User: The target is a bacterial HicB family antitoxin from a type II toxin-antitoxin system.

Target sequence: MSEYPFELHSLSEEDGGGYLITFPDFSECISDGETPEEAIRNGMDALRETIAALESTGFSVPKPGIA

Starting nanobody, with each chain numbered sequentially: QVQLQESGGGLVMTGGSLRLSCAVSGRNLKSTLIAWFRQAPGKEREFVSGMLVIDESTYSADSVKDRFTISRDKTKNTVYLQMNSLKPEDTAVYYCAARRHAILLLLRDPNAYDYWGQGTQVTVSS

The two are predicted to dock like this:
Amino acid sequence: MSEYPFELHSLSEEDGGGYLITFPDFSECISDGETPEEAIRNGMDALRETIAALESTGFSVPKPGIA
Amino acid sequence: QVQLQESGGGLVMTGGSLRLSCAVSGRNLKSTLIAWFRQAPGKEREFVSGMLVIDESTYSADSVKDRFTISRDKTKNTVYLQMNSLKPEDTAVYYCAARRHAILLLLRDPNAYDYWGQGTQVTVSS
């Protein structure tokens, strides 16, 4: 899998705590985890699912940007 | 694990209003898509309205966007569907559904949702 940059943000208690992961090269591809490591693992799963969905519908997959 | 339970369905006259509730239990809905789908007899489930939970942005099918509103009460962990100006063609079983990973491309695809409620019947009479 090509290396896509990601962004990791802590979440407030009101938003449930833990960490949110997003991928700027995709419109909305978002996951989370209780630790940074868990959020990254979940994020990679979300990224794989997003790429598979783009391919199955015939859309192009964005090329990785610069983080 | 996420559990969903709908309520608020019933019989209503054309032009009337109903508010459906989806009580959510289990884990927090951080990076989750949550949506209402409906299924009329002999038809496939169709997307009605949905929400990206983290920022509460909302999306609705064109056929309902001026009449139905999705909203959320964080304190009760409950999502609502306010249905106004109801028509006989709105008659269906309404389902609340949720999926892990907020992938907006999949918002309208019922096959992309992992957690489903049991459904609540809405019947709109002439």
């Amino acid at each position: 899998m090509s290396e896509y940059p990601f962004e990791l943000h802590s979440l407030s208690e009101e938003d449930g705590g833990g960490y949110l992961i997003t991928f700027p090269d995709f419109s909305e591809c978002i996951s989370d985890g209780e630790t940074p490591e868990e959020a990254i693992r979940n994020g990679m799963d979300a990224l794989r699912e997003t790429i598979a969905a783009l391919e199955s519908t015939g859309f192009s997959v964005p090329k990785p940007g610069i983080a | 694990q996420v559990q969903l339970q709908e309520s608020g369905g019933g019989l209503v006259m054309t032009g009337g209003s109903l508010r459906l509730s989806c009580a959510v239990s289990g884990r927090n809905l951080k990076s989750t898509l949550i949506a209402w789908f409906r299924q009329a007899p002999g038809k496939e489930r169709e997307f009605v309205s949905g929400m990206l939970v983290i920022d509460e942005s909302t999306y609705s099918a064109d056929s309902v966007k001026d009449r139905f509103t999705i909203s959320r009460d964080k304190t009760k962990n409950t999502v609502y569907l306010q249905m106004n100006s109801l028509k006989p063609e709105d008659t269906a079983v309404y389902y609340c559904a949720a999926r892990r990973h907020a992938i907006l491309l999949l918002l309208r695809d019922p096959n992309a949702y992992d957690y489903w409620g049991q459904g609540t019947q809405v019947t709109v009479s002439s």

All structures and binding effects here are computed, not measured.

Does the nanobody's histidine 101 to valine mutant retain less affinity than the starting design, our first reference?

Expert: Yes, it is predicted to retain far less. His101 in CDR3 hydrogen-bonds to target Ser31 and rests against the target's helix at Asn42, Asp45 and Ala46. With valine, no reliable binding arrangement emerges, perhaps because it supplies neither the ring nor the hydrogen bond.

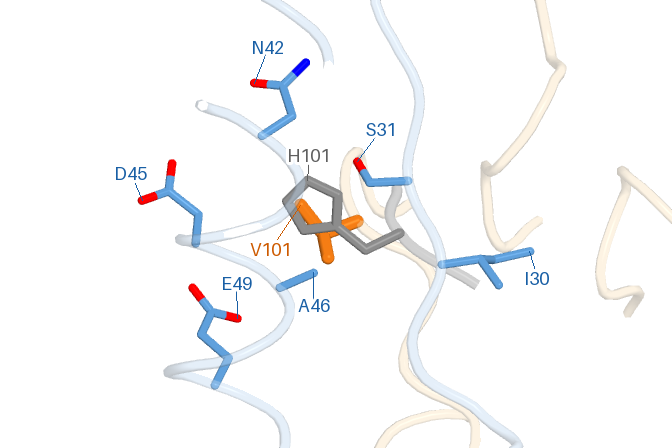
Histidine 101 to valine, with the old side chain gray, the new one orange, and target residues including Ser31, Asn42 and Asp45 blue. Throughout, dashed lines are the polar contacts of just the one model drawn; the text follows the consensus of the predictions, so the two can differ.

User: Is lysine 30 to arginine a gain-of-affinity swap?

Expert: No, it reduces predicted affinity. Lys30 in CDR1 forms salt bridges with target Asp32 and Glu34, touches Leu11 and Gly16, and hydrogen-bonds to the Gly17 backbone. Arginine keeps all these contacts, so they do not explain the loss.

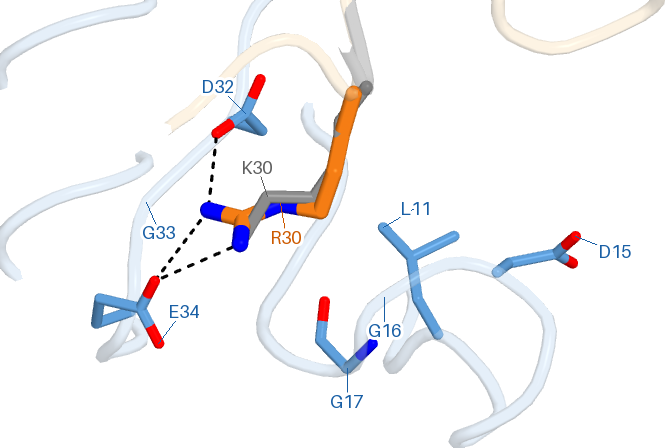
Lysine 30 to arginine, with target Gly17, Asp32 and Glu34.

User: I need a binder at least as good as the reference. Does leucine 106 to valine clear that bar?

Expert: No, it is predicted to fall short. Leu106 in CDR3 lies against Glu49 and Ala53 on the target's helix. Valine only grazes Ala53, suggesting that it is too short to cover this patch.

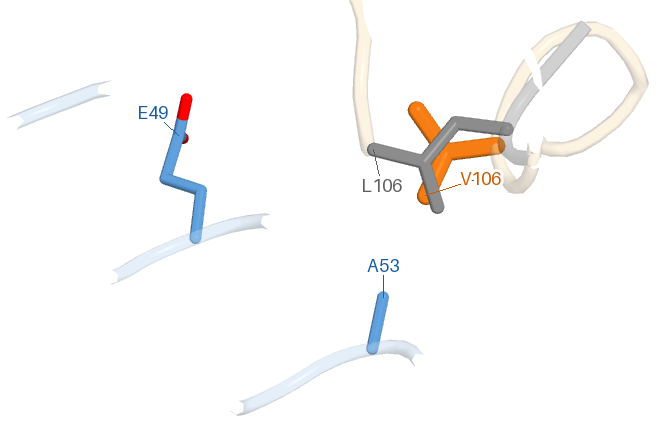
Leucine 106 to valine, with target Glu49 and Ala53.

User: Label isoleucine 103 to glycine as gain, loss or neutral for binding.

Expert: A large predicted loss. Ile103 in CDR3 nestles against target Ala46, Glu49 and Thr50, while the mutant cannot be placed with confidence. Removing the side chain probably empties that space and loosens the loop.

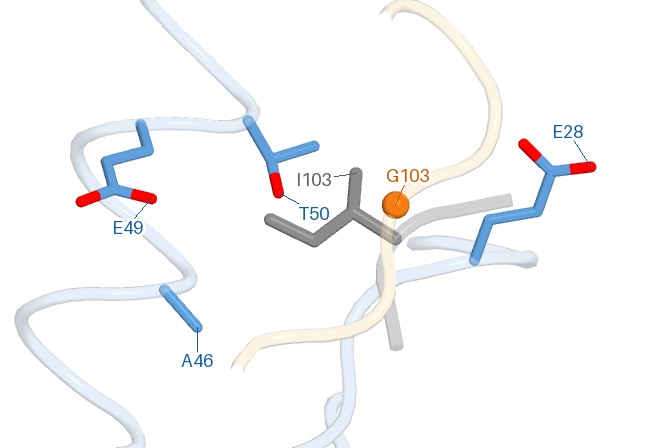
Isoleucine 103 to glycine, with target Ala46, Glu49 and Thr50.

User: Does leucine 104 to lysine enhance binding?

Expert: No, it reduces modelled binding. Leu104 in CDR3 touches target Glu28, and their backbones share a hydrogen bond. Lysine still touches Glu28 but loses that bond, and forms no salt bridge despite the opposite charges.

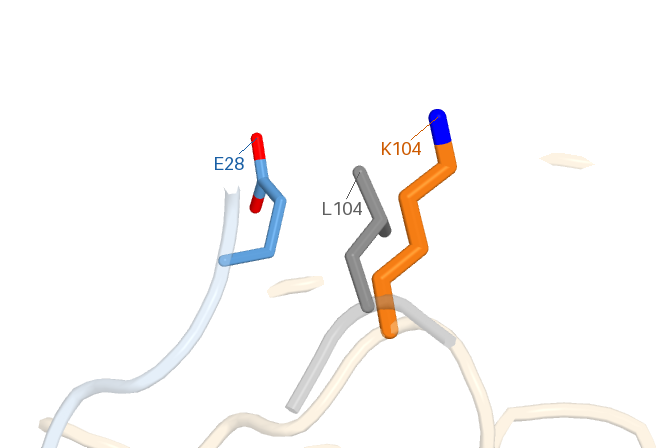
Leucine 104 to lysine, with target Glu28.

User: Classify binding after alanine 102 to proline as increased, decreased or unchanged.

Expert: Decreased, by prediction. Ala102 in CDR3 hydrogen-bonds backbone to backbone with Ile30 on a target strand. Proline, which lacks an amide hydrogen, touches Ile30 without that bond. It may also distort the loop, since binder His101 loses packing with target Ser31, and binder Ile103 with target Ala46 and Thr50.

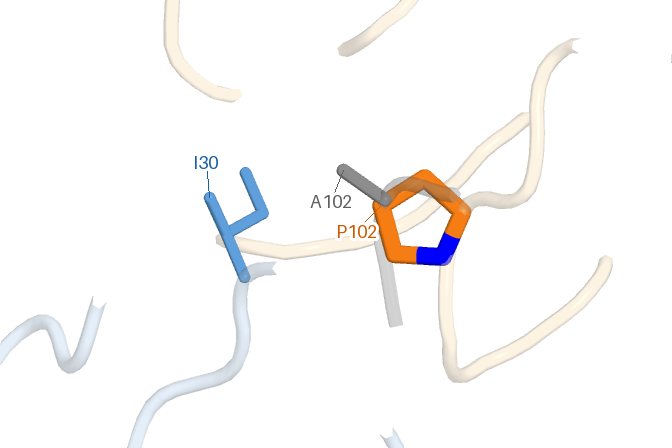
Alanine 102 to proline, with target Ile30.

User: Does the lysine 30 to leucine mutant retain less affinity than the reference?

Expert: Yes, its expected affinity is much lower, and no convincing complex emerges. Leucine cannot reproduce lysine's salt bridges to target Asp32 and Glu34, which suggests that this acidic patch needs a positive partner, although arginine shows that charge alone is not enough.

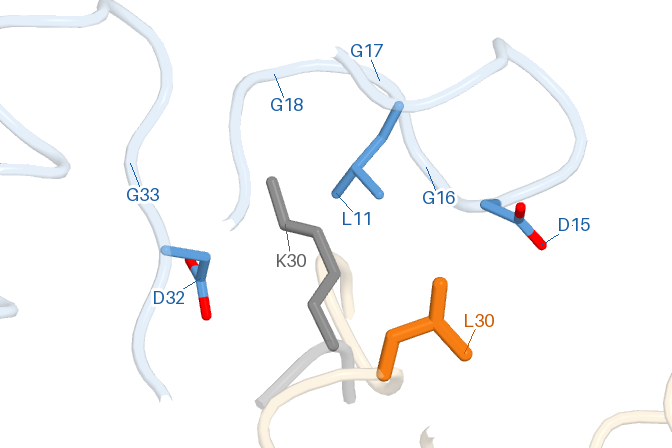
Lysine 30 to leucine, with target Leu11, Gly16 and Asp32.

User: Is leucine 104 to aspartate a gain-of-affinity swap?

Expert: No, predicted affinity is about unchanged, so the reference keeps leucine. Aspartate preserves the backbone bond to target Glu28 and adds a hydrogen bond to target Ser27. However, both it and binder Asp55 sit near Glu28's like charge, and binder Leu106 loses packing with target Ala53. Taken with the lysine mutant, this suggests that the backbone bond matters more here than charge.

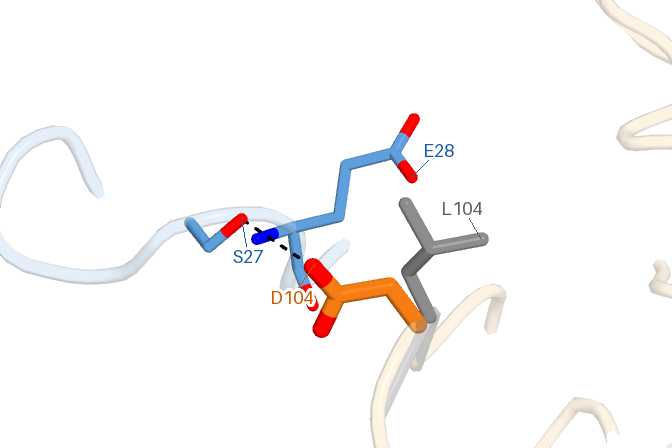
Leucine 104 to aspartate, with target Ser27 and Glu28.

User: I need to match the reference or beat it. Does leucine 106 to arginine clear that bar?

Expert: No, it is predicted to fall far short. Arginine trades leucine's packing against target Glu49 and Ala53 for a salt bridge with Glu49. Over in CDR1, Lys30 loses its contact with target Gly16 and its salt bridge to target Asp32, while binder Ser31 loses a hydrogen bond to Asp32's backbone. The new charge pair apparently cannot repay those losses.

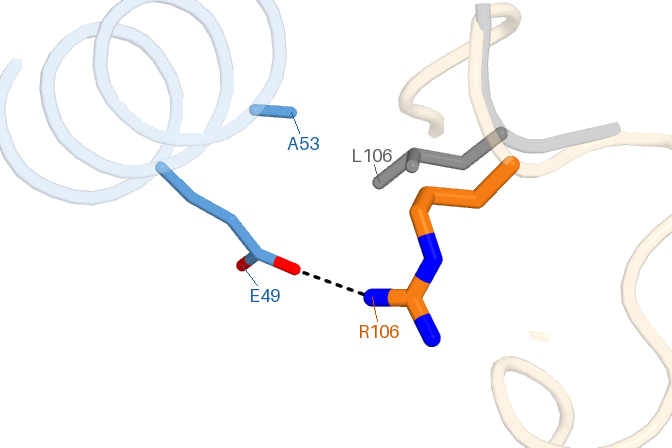
Leucine 106 to arginine, with target Glu49 and Ala53.

User: Label isoleucine 54 to proline as gain, loss or neutral for binding.

Expert: A predicted gain, and this mutant becomes the reference. Ile54 in CDR2 touches target Leu20, whereas proline meets both Leu20 and Ile30 on the target's strands. Binder Ala102 also gains packing with Ile30, and binder Leu52 with target Glu28. This snugger fit may outweigh the costs: binder Asp55 nears Glu28's like charge, and binder His101 and Leu106 lose packing with target Asp45 and Ala53, respectively.

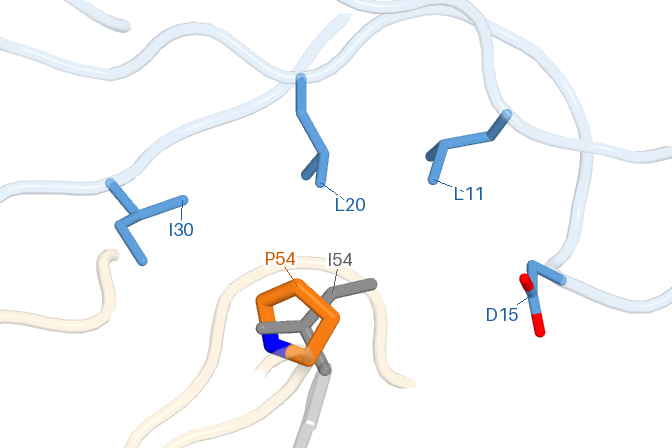
Isoleucine 54 to proline, with target Leu20 and Ile30.

User: Does histidine 101 to glutamine enhance binding over this reference?

Expert: No, it sharply reduces computed binding. Glutamine keeps the hydrogen bond to target Ser31 and the contact with Ala46, but hydrogen-bonds to target Asn42's backbone instead of packing against that residue. So modest a change hardly explains the drop, though both glutamine and valine point to a need for histidine's ring.

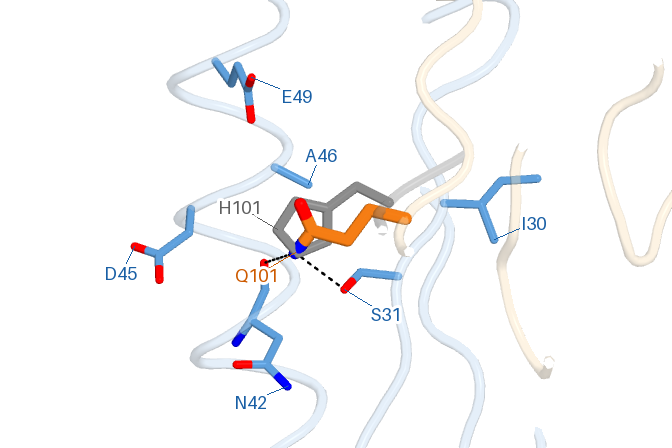
Histidine 101 to glutamine, with target Ser31, Asn42 and Ala46.

User: Classify binding after leucine 106 to phenylalanine as increased, decreased or unchanged.

Expert: Decreased, in the prediction. In this reference Leu106 only brushes target Ala53, while phenylalanine lies against both Glu49 and Ala53. The added contact leaves the decline unexplained.

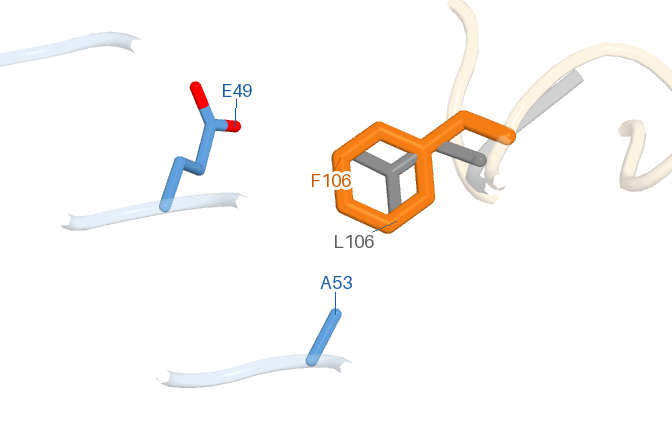
Leucine 106 to phenylalanine, with target Glu49 and Ala53.

User: Does the alanine 102 to serine mutant retain less affinity than the reference?

Expert: No, it is predicted to hold more, so Ser102 joins Pro54 in the reference. Serine keeps the backbone bond to target Ile30 and adds a hydrogen bond to target Glu28. Binder positions 102 and 54 both lose packing with Ile30, but pairing a small hydroxyl with the acidic residue seems worth more.

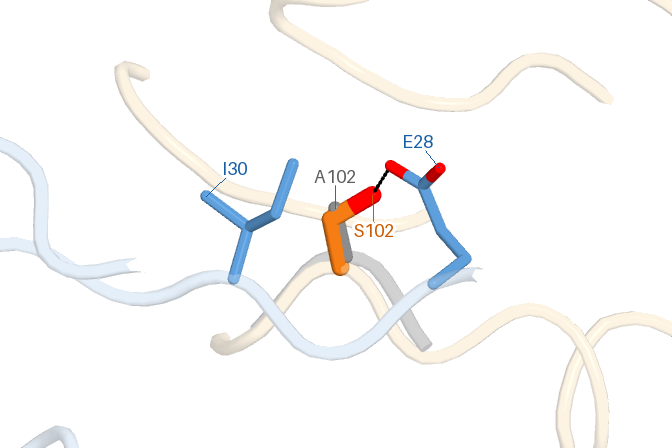
Alanine 102 to serine, with target Glu28 and Ile30.

User: Is leucine 52 to arginine a gain-of-affinity swap?

Expert: No, it greatly reduces expected affinity. Leu52 in CDR2 leans on target Glu28, whereas arginine touches target Ile30 and hydrogen-bonds to the target's Ser27 backbone. Some packing is gained elsewhere, and binder Asp55 no longer sits close to Glu28. However, binder Ser102 loses its hydrogen bond to Glu28, and binder Lys30 its bond to the target's Gly16 backbone, which may be the greater cost.

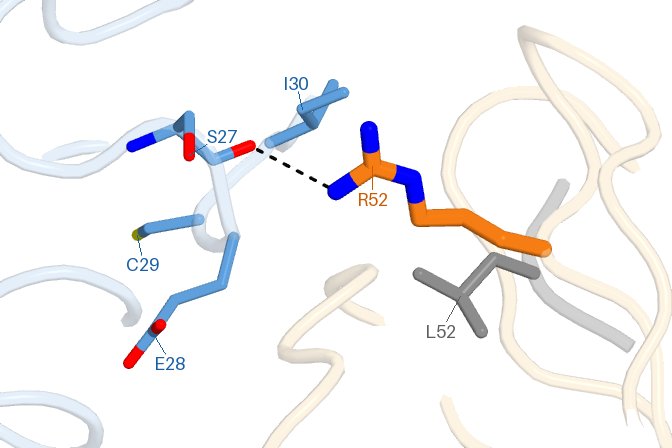
Leucine 52 to arginine, with target Ser27, Glu28 and Ile30.

User: I need binding at least as good as the reference's. Does proline 54 to leucine deliver that?

Expert: Yes, it is predicted to roughly match it, though the reference keeps proline. Leucine holds on to target Leu20 and adds Ile30. Meanwhile binder Ser31 loses packing with target Asp32 and shifts a hydrogen bond from that residue's backbone to target Ser31's, and framework Lys74 loses its salt bridge with target Asp15. These changes plausibly cancel.

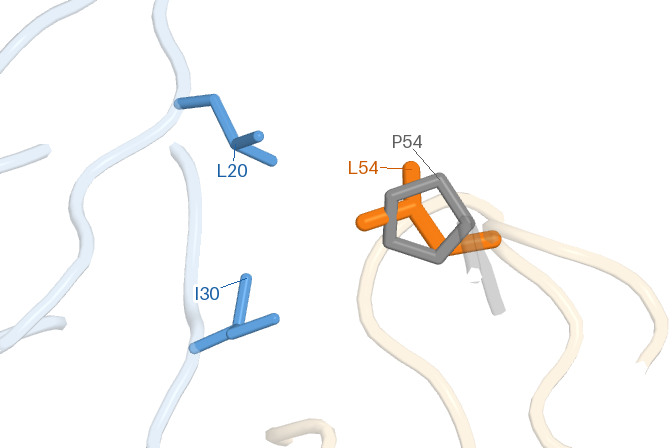
Proline 54 to leucine, with target Leu20 and Ile30.

User: Label isoleucine 103 to serine as gain, loss or neutral for binding.

Expert: A large predicted loss. Binder Ile103 sits against target Ala46 and Thr50 in the reference, and serine yields no trustworthy bound structure. As with glycine, the likely cause is missing hydrophobic bulk against the helix.

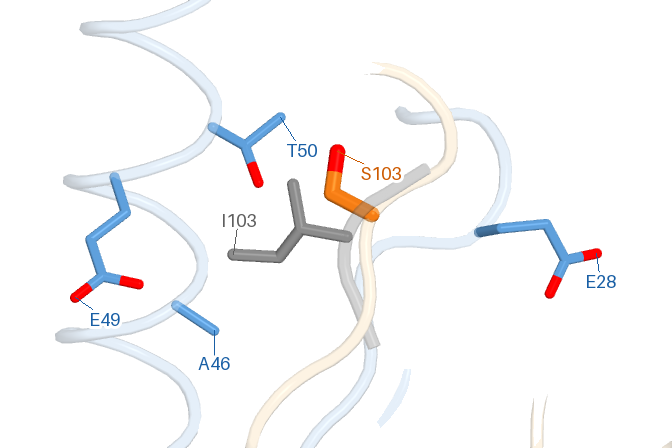
Isoleucine 103 to serine, with target Ala46, Glu49 and Thr50.

User: Which design is best overall, and what does this target want from a binder?

Expert: The best carries isoleucine 54 to proline and alanine 102 to serine. It is predicted to bind better than the start, with moderate confidence in its modelled interface.

Final sequence: QVQLQESGGGLVMTGGSLRLSCAVSGRNLKSTLIAWFRQAPGKEREFVSGMLVPDESTYSADSVKDRFTISRDKTKNTVYLQMNSLKPEDTAVYYCAARRHSILLLLRDPNAYDYWGQGTQVTVSS

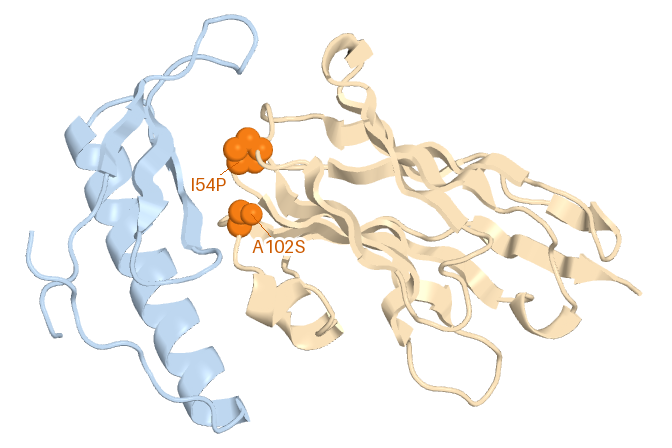
The whole final complex, with the target pale blue, the binder pale orange, and binder Pro54 and Ser102 as orange spheres.

The predictions favor a binder anchored by Lys30 at the target's acidic Asp32 and Glu34 patch, His101 between the target's strand and helix, and a bulky hydrophobic Ile103 against that helix. Every swap tried at these positions lowers predicted binding, even lysine to arginine.

They also favor preserving the backbone bonds from binder 102 and 104 to target Ile30 and Glu28. Serine suits 102, where it also reaches Glu28, while 104 accepts leucine or aspartate. Nonpolar proline or leucine suits binder 54 beside target Leu20, and leucine remains the preferred choice at binder 52 and 106.

The predictions argue against glycine or serine at binder 103, proline at 102, and smaller or aromatic replacements at 106. They also discourage adding positive charge merely because an acidic target residue is nearby: lysine at 104 fares worse, and arginine at 52 or 106 far worse.